Editing a minibinder against a Natrinema cupin protein

The target, a cupin domain-containing protein from Natrinema: MAPEHDGLAAEHFQLSGGTDLTPLLEGLHEDACQCPHWGYVIAGEITVQYSDGSREVDEAGDLLYWPPGHTLWVDDDAEFVLFSPHEDHTAVFDHVAAKTDE

The starting design, a 93-residue minibinder: RLTAEEFREIMKRVFRLMAETFLDDPRYDEVELDIESVPDDPDDPDLHRFRMTVRFFDDDDDVIRVLSRDVYLRLDFPLGPFPYSERLRRKRR

In silico complex, binder last:
């Protein structure tokens, strides 16, 4: 039972250049993150690809909104903050952690 | 590198963006976004807590949905009070 189903998680991320989340999202619906994210890019650039094939690049200073059905990678180091529904975020995080341990 | 003031402004911009994404649903004509600080837990002072309340209005200016979410943000510096309120209307056609 998660009494915080209505809560948001806010996390600060630092990803090293060359990081690609795509293989870590394998197994989720459409092999993509279904958790919506709102956030802000502090440094670097993030390439986001959606399940419909569209792409965006979010760069330092940008506000971002990633609707469900996305993956991402960074060519160089990137730093950003994400706000996400707590329950949805926890589910994706647990999946990624399990994939990393494989 | 970010000051508390800069971080608060970023947070306001992110919350506004959230409210705008809610207006993509054609059921809603306007939303009202309110952010207020929730009293700190004295056992965990680095955890900053906010309550986001979104009121959804139809074309007749009646509230037809209320969404309340607690926001948890861990910082090792004081953020300060964060009251913020804004009402946004869907752009028609």
């Amino acid at each position: 039972m998660a009494p915080e189903h209505d809560g948001l998680a806010a996390e600060h991320f630092q990803l090293s250049g060359g990081t690609d989340l795509t293989p870590l999202l394998e197994g989720l619906h459409e092999d993509a993150c279904q958790c919506p994210h709102w956030g802000y890019v502090i440094a670097g650039e993030i390439t986001v690809q959606y399940s419909d094939g569209s792409r965006e690049v979010d760069e330092a200073g940008d506000l971002l909104y990633w609707p469900p059905g996305h993956t991402l990678w960074v060519d160089d180091d990137a730093e950003f903050v994400l706000f996400s529904p707590h329950e949805d975020h926890t589910a994706v995080f647990d999946h990624v952690a399990a994939k990393t341990d494989e | 590198r970010l000051t508390a003031e800069e971080f608060r402004e970023i947070m306001k911009r992110v919350f506004r963006l959230m409210a705008e994404t809610f207006l993509d649903d054609p059921r809603y004509d306007e939303v009202e976004l309110d952010i207020e600080s929730v009293p700190d837990d004295p056992d965990d002072p680095d955890l900053h807590r906010f309550r986001m309340t979104v009121r959804f209005f139809d074309d007749d200016d009646d509230v037809i949905r209320v969404l309340s979410r607690d926001v948890y943000l861990r910082l090792d510096f004081p953020l300060g009070p964060f009251p913020y309120s804004e009402r946004l209307r869907r752009k028609r056609r």

The site lies mainly on the target's strands and includes L8, A10, H12, W38, G39, Y40, L63, Y65 and F83. The binder meets it chiefly with helix 1 and strand 3. Every structure and binding outcome here is computed, not measured. Each design edits the running best, initially the starting design, and is compared with it.

1. Problem: What does V14→D do in the binder's helix 1? Solution: It is predicted to impair binding. V14 rests against target W38, G39 and F83, whereas the aspartate variant has no reliable pose. A charge probably suits this nonpolar patch poorly.

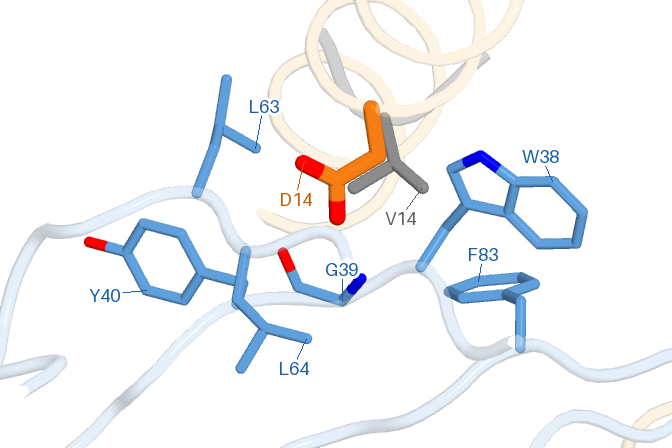
V14→D laid onto the earlier pose near target W38, G39 and F83, with the old side chain gray, the new one orange and target residues blue. These views use one predicted model apiece and draw its polar contacts as dashes; the description keeps to bonds found in a majority of the models.

2. Problem: What about the opposite charge, V14→R? Solution: This too is predicted to impair binding. The model cannot place the binder with confidence. Arginine is long as well as charged, and likely fits badly where valine sits.

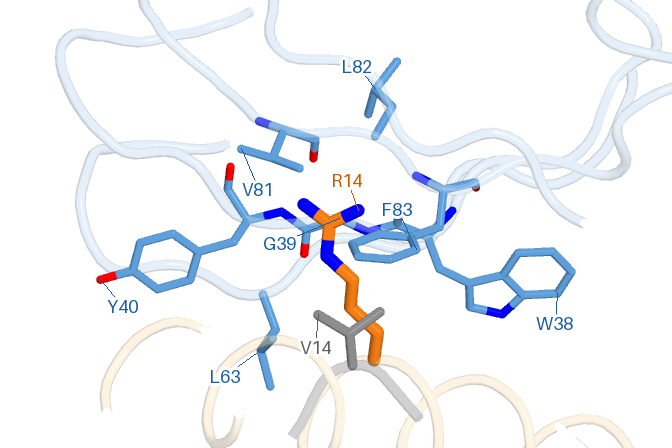
V14→R laid onto the earlier pose near target W38, G39 and F83.

3. Problem: How do I10→V and V14→W fare together in helix 1? Solution: The pair is predicted to impair binding, and the pose becomes uncertain. Tryptophan may crowd valine's space, while shortening I10 may weaken its contact with target Y40. Neither edit can be singled out.

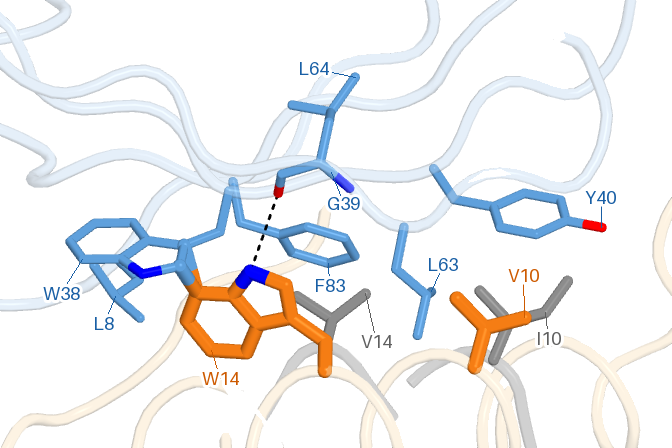
V14→W and I10→V, with target residues including W38, G39, Y40 and F83.

4. Problem: What follows from T21→F, farther along the helix? Solution: Predicted binding is impaired. T21 hydrogen-bonds to target W38 and lies against target Y65; with phenylalanine, no dependable pose emerges. The ring lacks threonine's hydroxyl and may be too large. The starting design remains the running best.

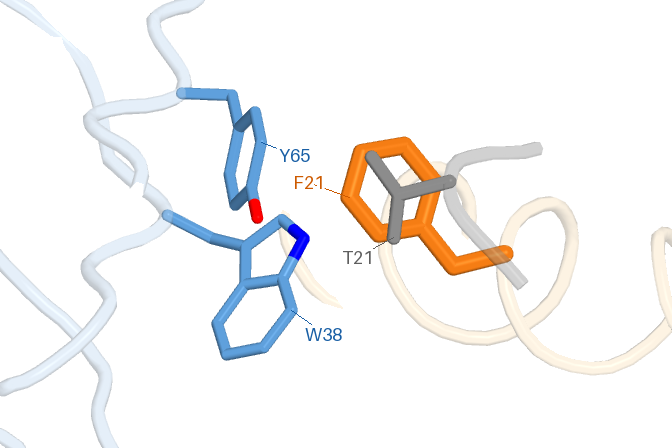
T21→F with target W38 and Y65.

5. Problem: What happens with L17→K in helix 1 and S68→A in strand 3? Solution: Binding is predicted to stay about the same, and neither edit is kept. Leucine's contact with target W38 gives way to lysine brushing W38, L63, L64 and Y65. Binder residue 68 only grazes target D6 either way. Close packing at position 17 may be dispensable.

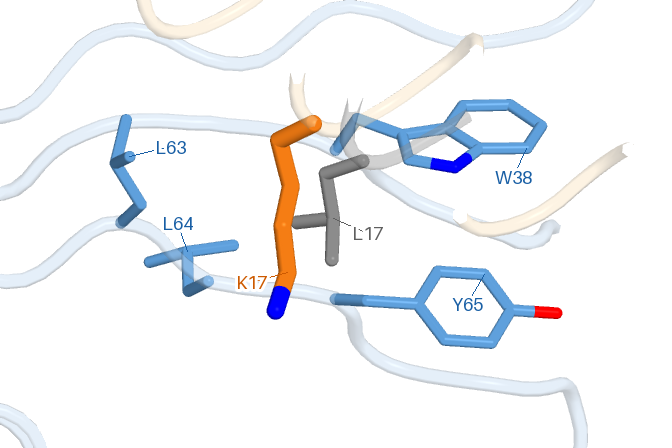
L17→K with target W38, L63, L64 and Y65.

6. Problem: What does adding a hydroxyl through F22→Y do in helix 1? Solution: It is predicted to improve binding greatly, giving a new running best. Neither ring keeps contact with the target, so the effect is presumably indirect. Elsewhere, binder R65 gains a salt bridge to target E4, and binder V66 meets target P3 and forms a backbone hydrogen bond with E4. Binder M18 loses touch with target F83.

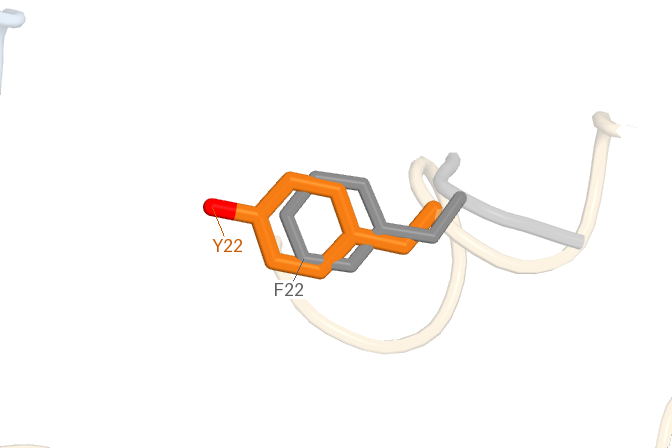
F22→Y, with no target residue close enough to draw.

7. Problem: How does R13→Y in helix 1 compare? Solution: The edit is predicted to impair binding severely and is dropped. Arginine lies against target L63, but the tyrosine variant has no trustworthy pose. A rigid ring may not fit where a flexible chain can bend aside.

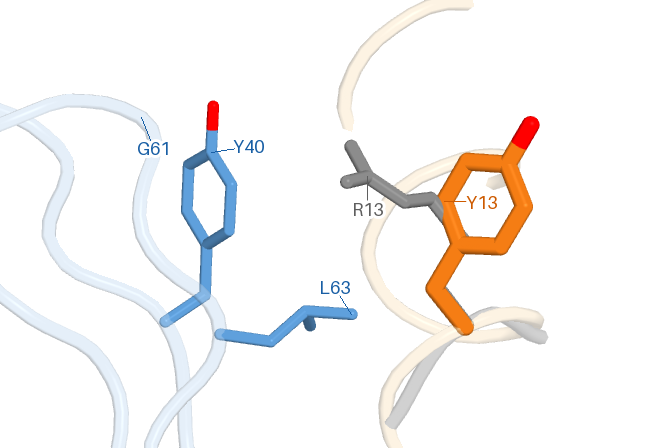
R13→Y with target Y40, G61 and L63.

8. Problem: What comes of F7→Y in helix 1 with D70→Y in strand 3? Solution: Together they are predicted to improve binding, and both join the running best. F7 only skims target V81, whereas Y7 presses against target H12 and hydrogen-bonds to it, plausibly through its new hydroxyl. Binder residue 70 trades its contacts with target H5 and D6 for one with P3, keeping its backbone bond to L8. Binder M52 regains target L8, while the contacts binder R65 and V66 made in design 6 vanish. The credit cannot be divided between the edits.

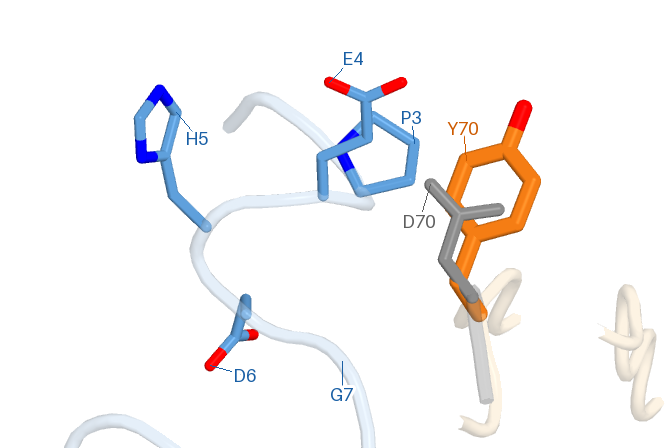
D70→Y with target P3, E4, H5, D6 and G7.

9. Problem: What is the effect of L67→P, in the binder loop before strand 3? Solution: Predicted binding improves, and the proline is carried forward. Neither residue has a lasting target contact, so contacts do not explain the gain. Proline restricts the backbone and might steady the loop.

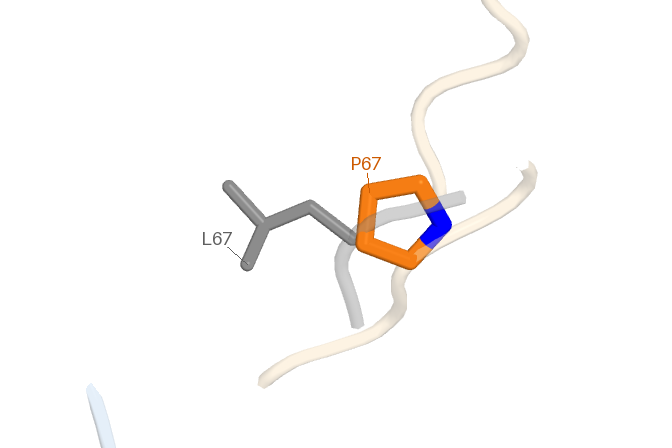
L67→P, with no target residue near enough to show.

10. Problem: What does removing a loop charge with D60→N do? Solution: The prediction is essentially unchanged, so D60 stays. Neither side chain engages the target steadily, and the two are similar in shape.

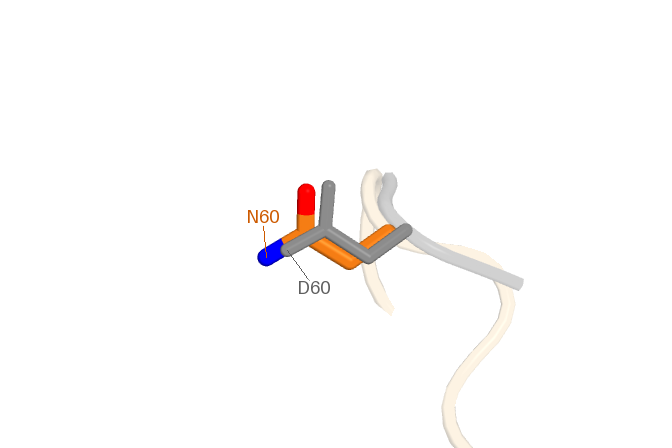
D60→N, with no target residue within drawing range.

11. Problem: How does the polar edit T21→Q fare? Solution: It is predicted to impair binding and is set aside. Glutamine keeps the hydrogen bond to target W38 and the contact with Y65, but binder V14 loses W38. Taken with design 4, this suggests that position 21 needs compactness as well as hydrogen bonding.

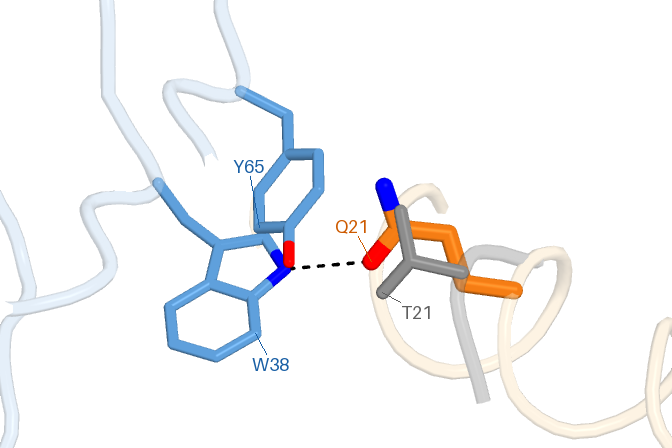
T21→Q with target W38 and Y65.

12. Problem: What about V14→A in helix 1 with L73→I in strand 3? Solution: These edits are predicted to impair binding sharply, and neither is kept. Alanine retains target F83 but loses W38 and G39, while isoleucine meets target A10 as leucine does. New contacts, binder M18 with target F83 and binder Y72 with target G7, do not compensate. An underfilled patch at position 14 is a plausible cause, though L73→I may contribute.

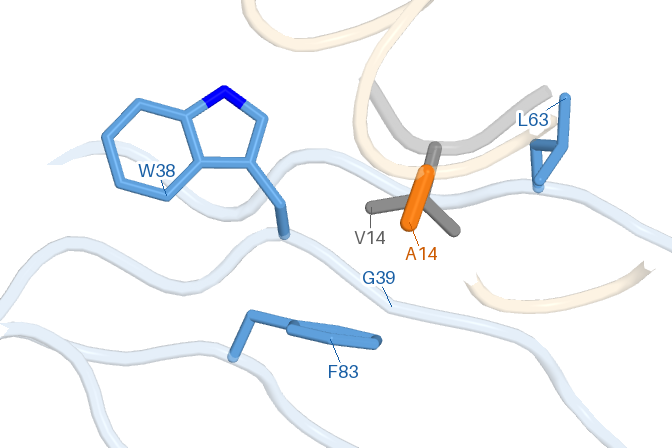
V14→A with target W38, G39, L63 and F83.

13. Problem: What results from M18→I in helix 1 and L47→V in strand 2? Solution: The pair is predicted to impair binding heavily and is discarded. Isoleucine still touches target L8 and W38, and binder residue 47 has no steady target contact in either form. However, binder Y7 loses target H12, and binder M52 loses target L8. Either new β-branched side chain might disturb the binder's own packing.

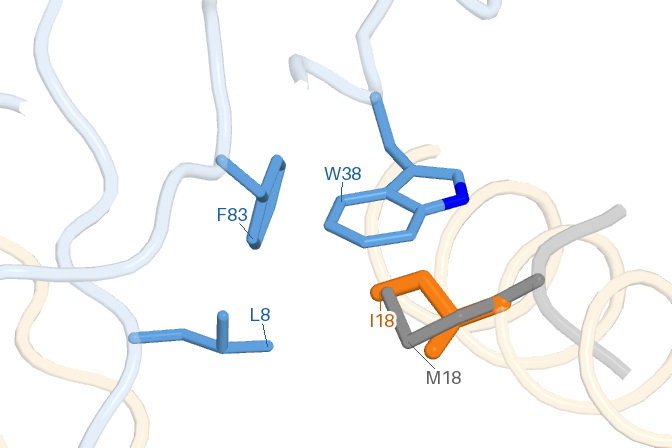
M18→I with target L8, W38 and F83.

14. Problem: What does another added hydroxyl, F15→Y in helix 1, do? Solution: Binding is predicted to be greatly impaired, so F15 stays. Both rings merely graze target F83, which leaves the loss unexplained. Perhaps the hydroxyl falls in nonpolar surroundings without a partner.

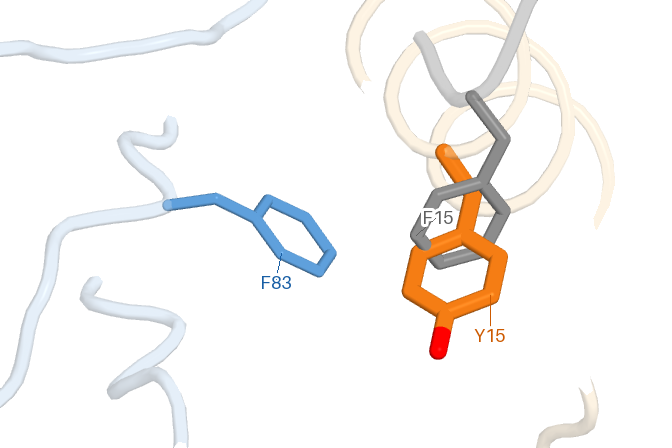
F15→Y with target F83.

15. Problem: What if T21→Q comes with R74→S in strand 3? Solution: The combination is predicted to impair binding severely and is not kept. Q21 again holds target W38 and Y65, and S74 brushes target A10, where arginine has no steady contact. Binder Y7 leaves target H12 for V81, and binder M52 loses target L8. Because T21→Q alone costs less, R74→S probably adds harm, at least in this pairing.

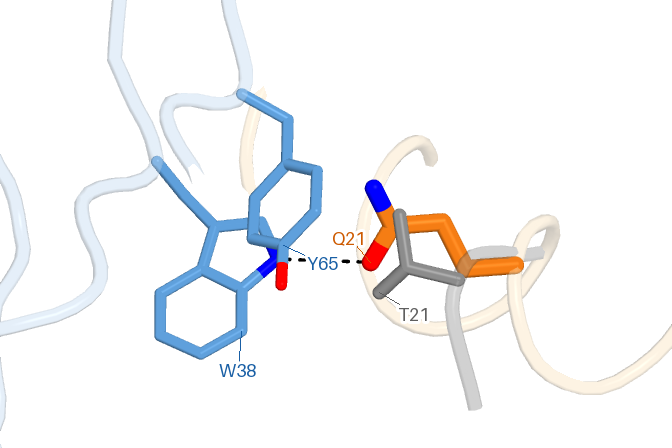
T21→Q beside target W38 and Y65.

16. Problem: What happens when R13→G removes a helix side chain? Solution: Predicted binding holds about level, and R13 stays. Glycine scarcely reaches target L63, but binder L17 picks up that contact. Alongside design 7, this suggests that position 13 tolerates losing its side chain better than gaining a ring.

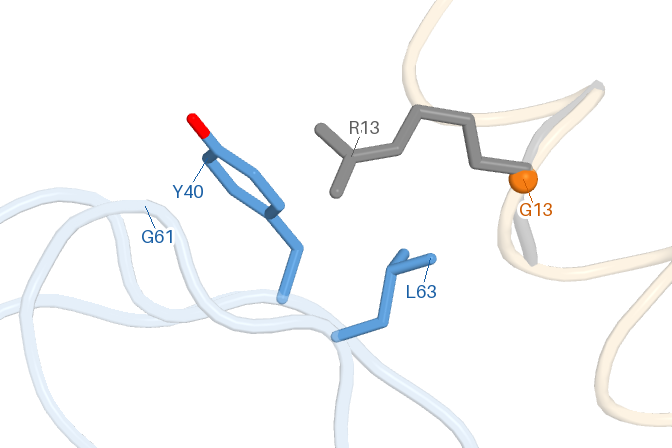
R13→G with target Y40, G61 and L63.

17. Problem: How do L17→F in helix 1 and Y72→P in strand 3 fare? Solution: They are predicted to impair binding greatly, and both are dropped. Phenylalanine adds target L63 and Y65 to leucine's W38 and L64, but residue 72 loses its backbone hydrogen bonds to target L8 and A10. The pose shifts: binder R69 and Y70 lose target L8 and binder R13 loses target L63, despite new contacts elsewhere. Proline has no backbone NH to donate, so broken strand pairing is a likely cause, although the edits are not separated.

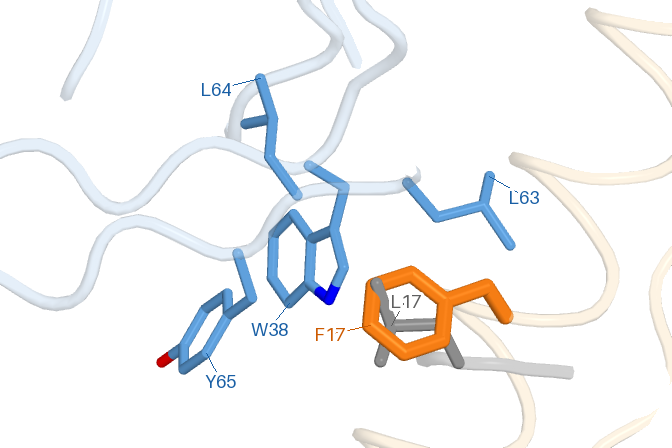
L17→F with target W38, L63, L64 and Y65.

The overall best is design 9, carrying F7→Y, F22→Y, L67→P and D70→Y. It has a confidently modelled interface and is predicted to bind far better than the start.

Its sequence: RLTAEEYREIMKRVFRLMAETYLDDPRYDEVELDIESVPDDPDDPDLHRFRMTVRFFDDDDDVIRVPSRYVYLRLDFPLGPFPYSERLRRKRR

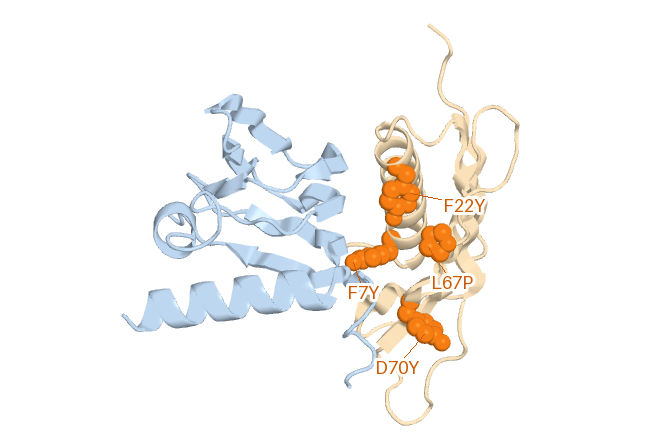
The final complex, with the target pale blue, the binder pale orange and side chains that differ from the start as orange spheres.

For this target, the predictions favor a helix lying across an aromatic patch, beside a strand that pairs with the target's backbone. On the helix, they favor a modest nonpolar side chain, valine, at binder position 14 against target W38, G39 and F83, and a compact hydrogen-bonding threonine at 21 by target W38 and Y65. Binder I10 covers target Y40, binder M18 meets target L8 and W38, and the favored Y7 bonds to target H12. Positions 13 and 17 appear more forgiving.

On the strand, binder Y70 and Y72 supply backbone hydrogen bonds to the target's L8–A10 stretch, while nonpolar V71 and L73 cover target L8, F83 and A10. Away from direct contact, the predictions favor binder Y22 and P67. They disfavor charge at 14, larger side chains at 21, and tyrosine at 13 or 15. With less certainty, since these edits come in pairs, they also disfavor tryptophan or alanine at 14, isoleucine at 18, serine at 74 and proline at 72.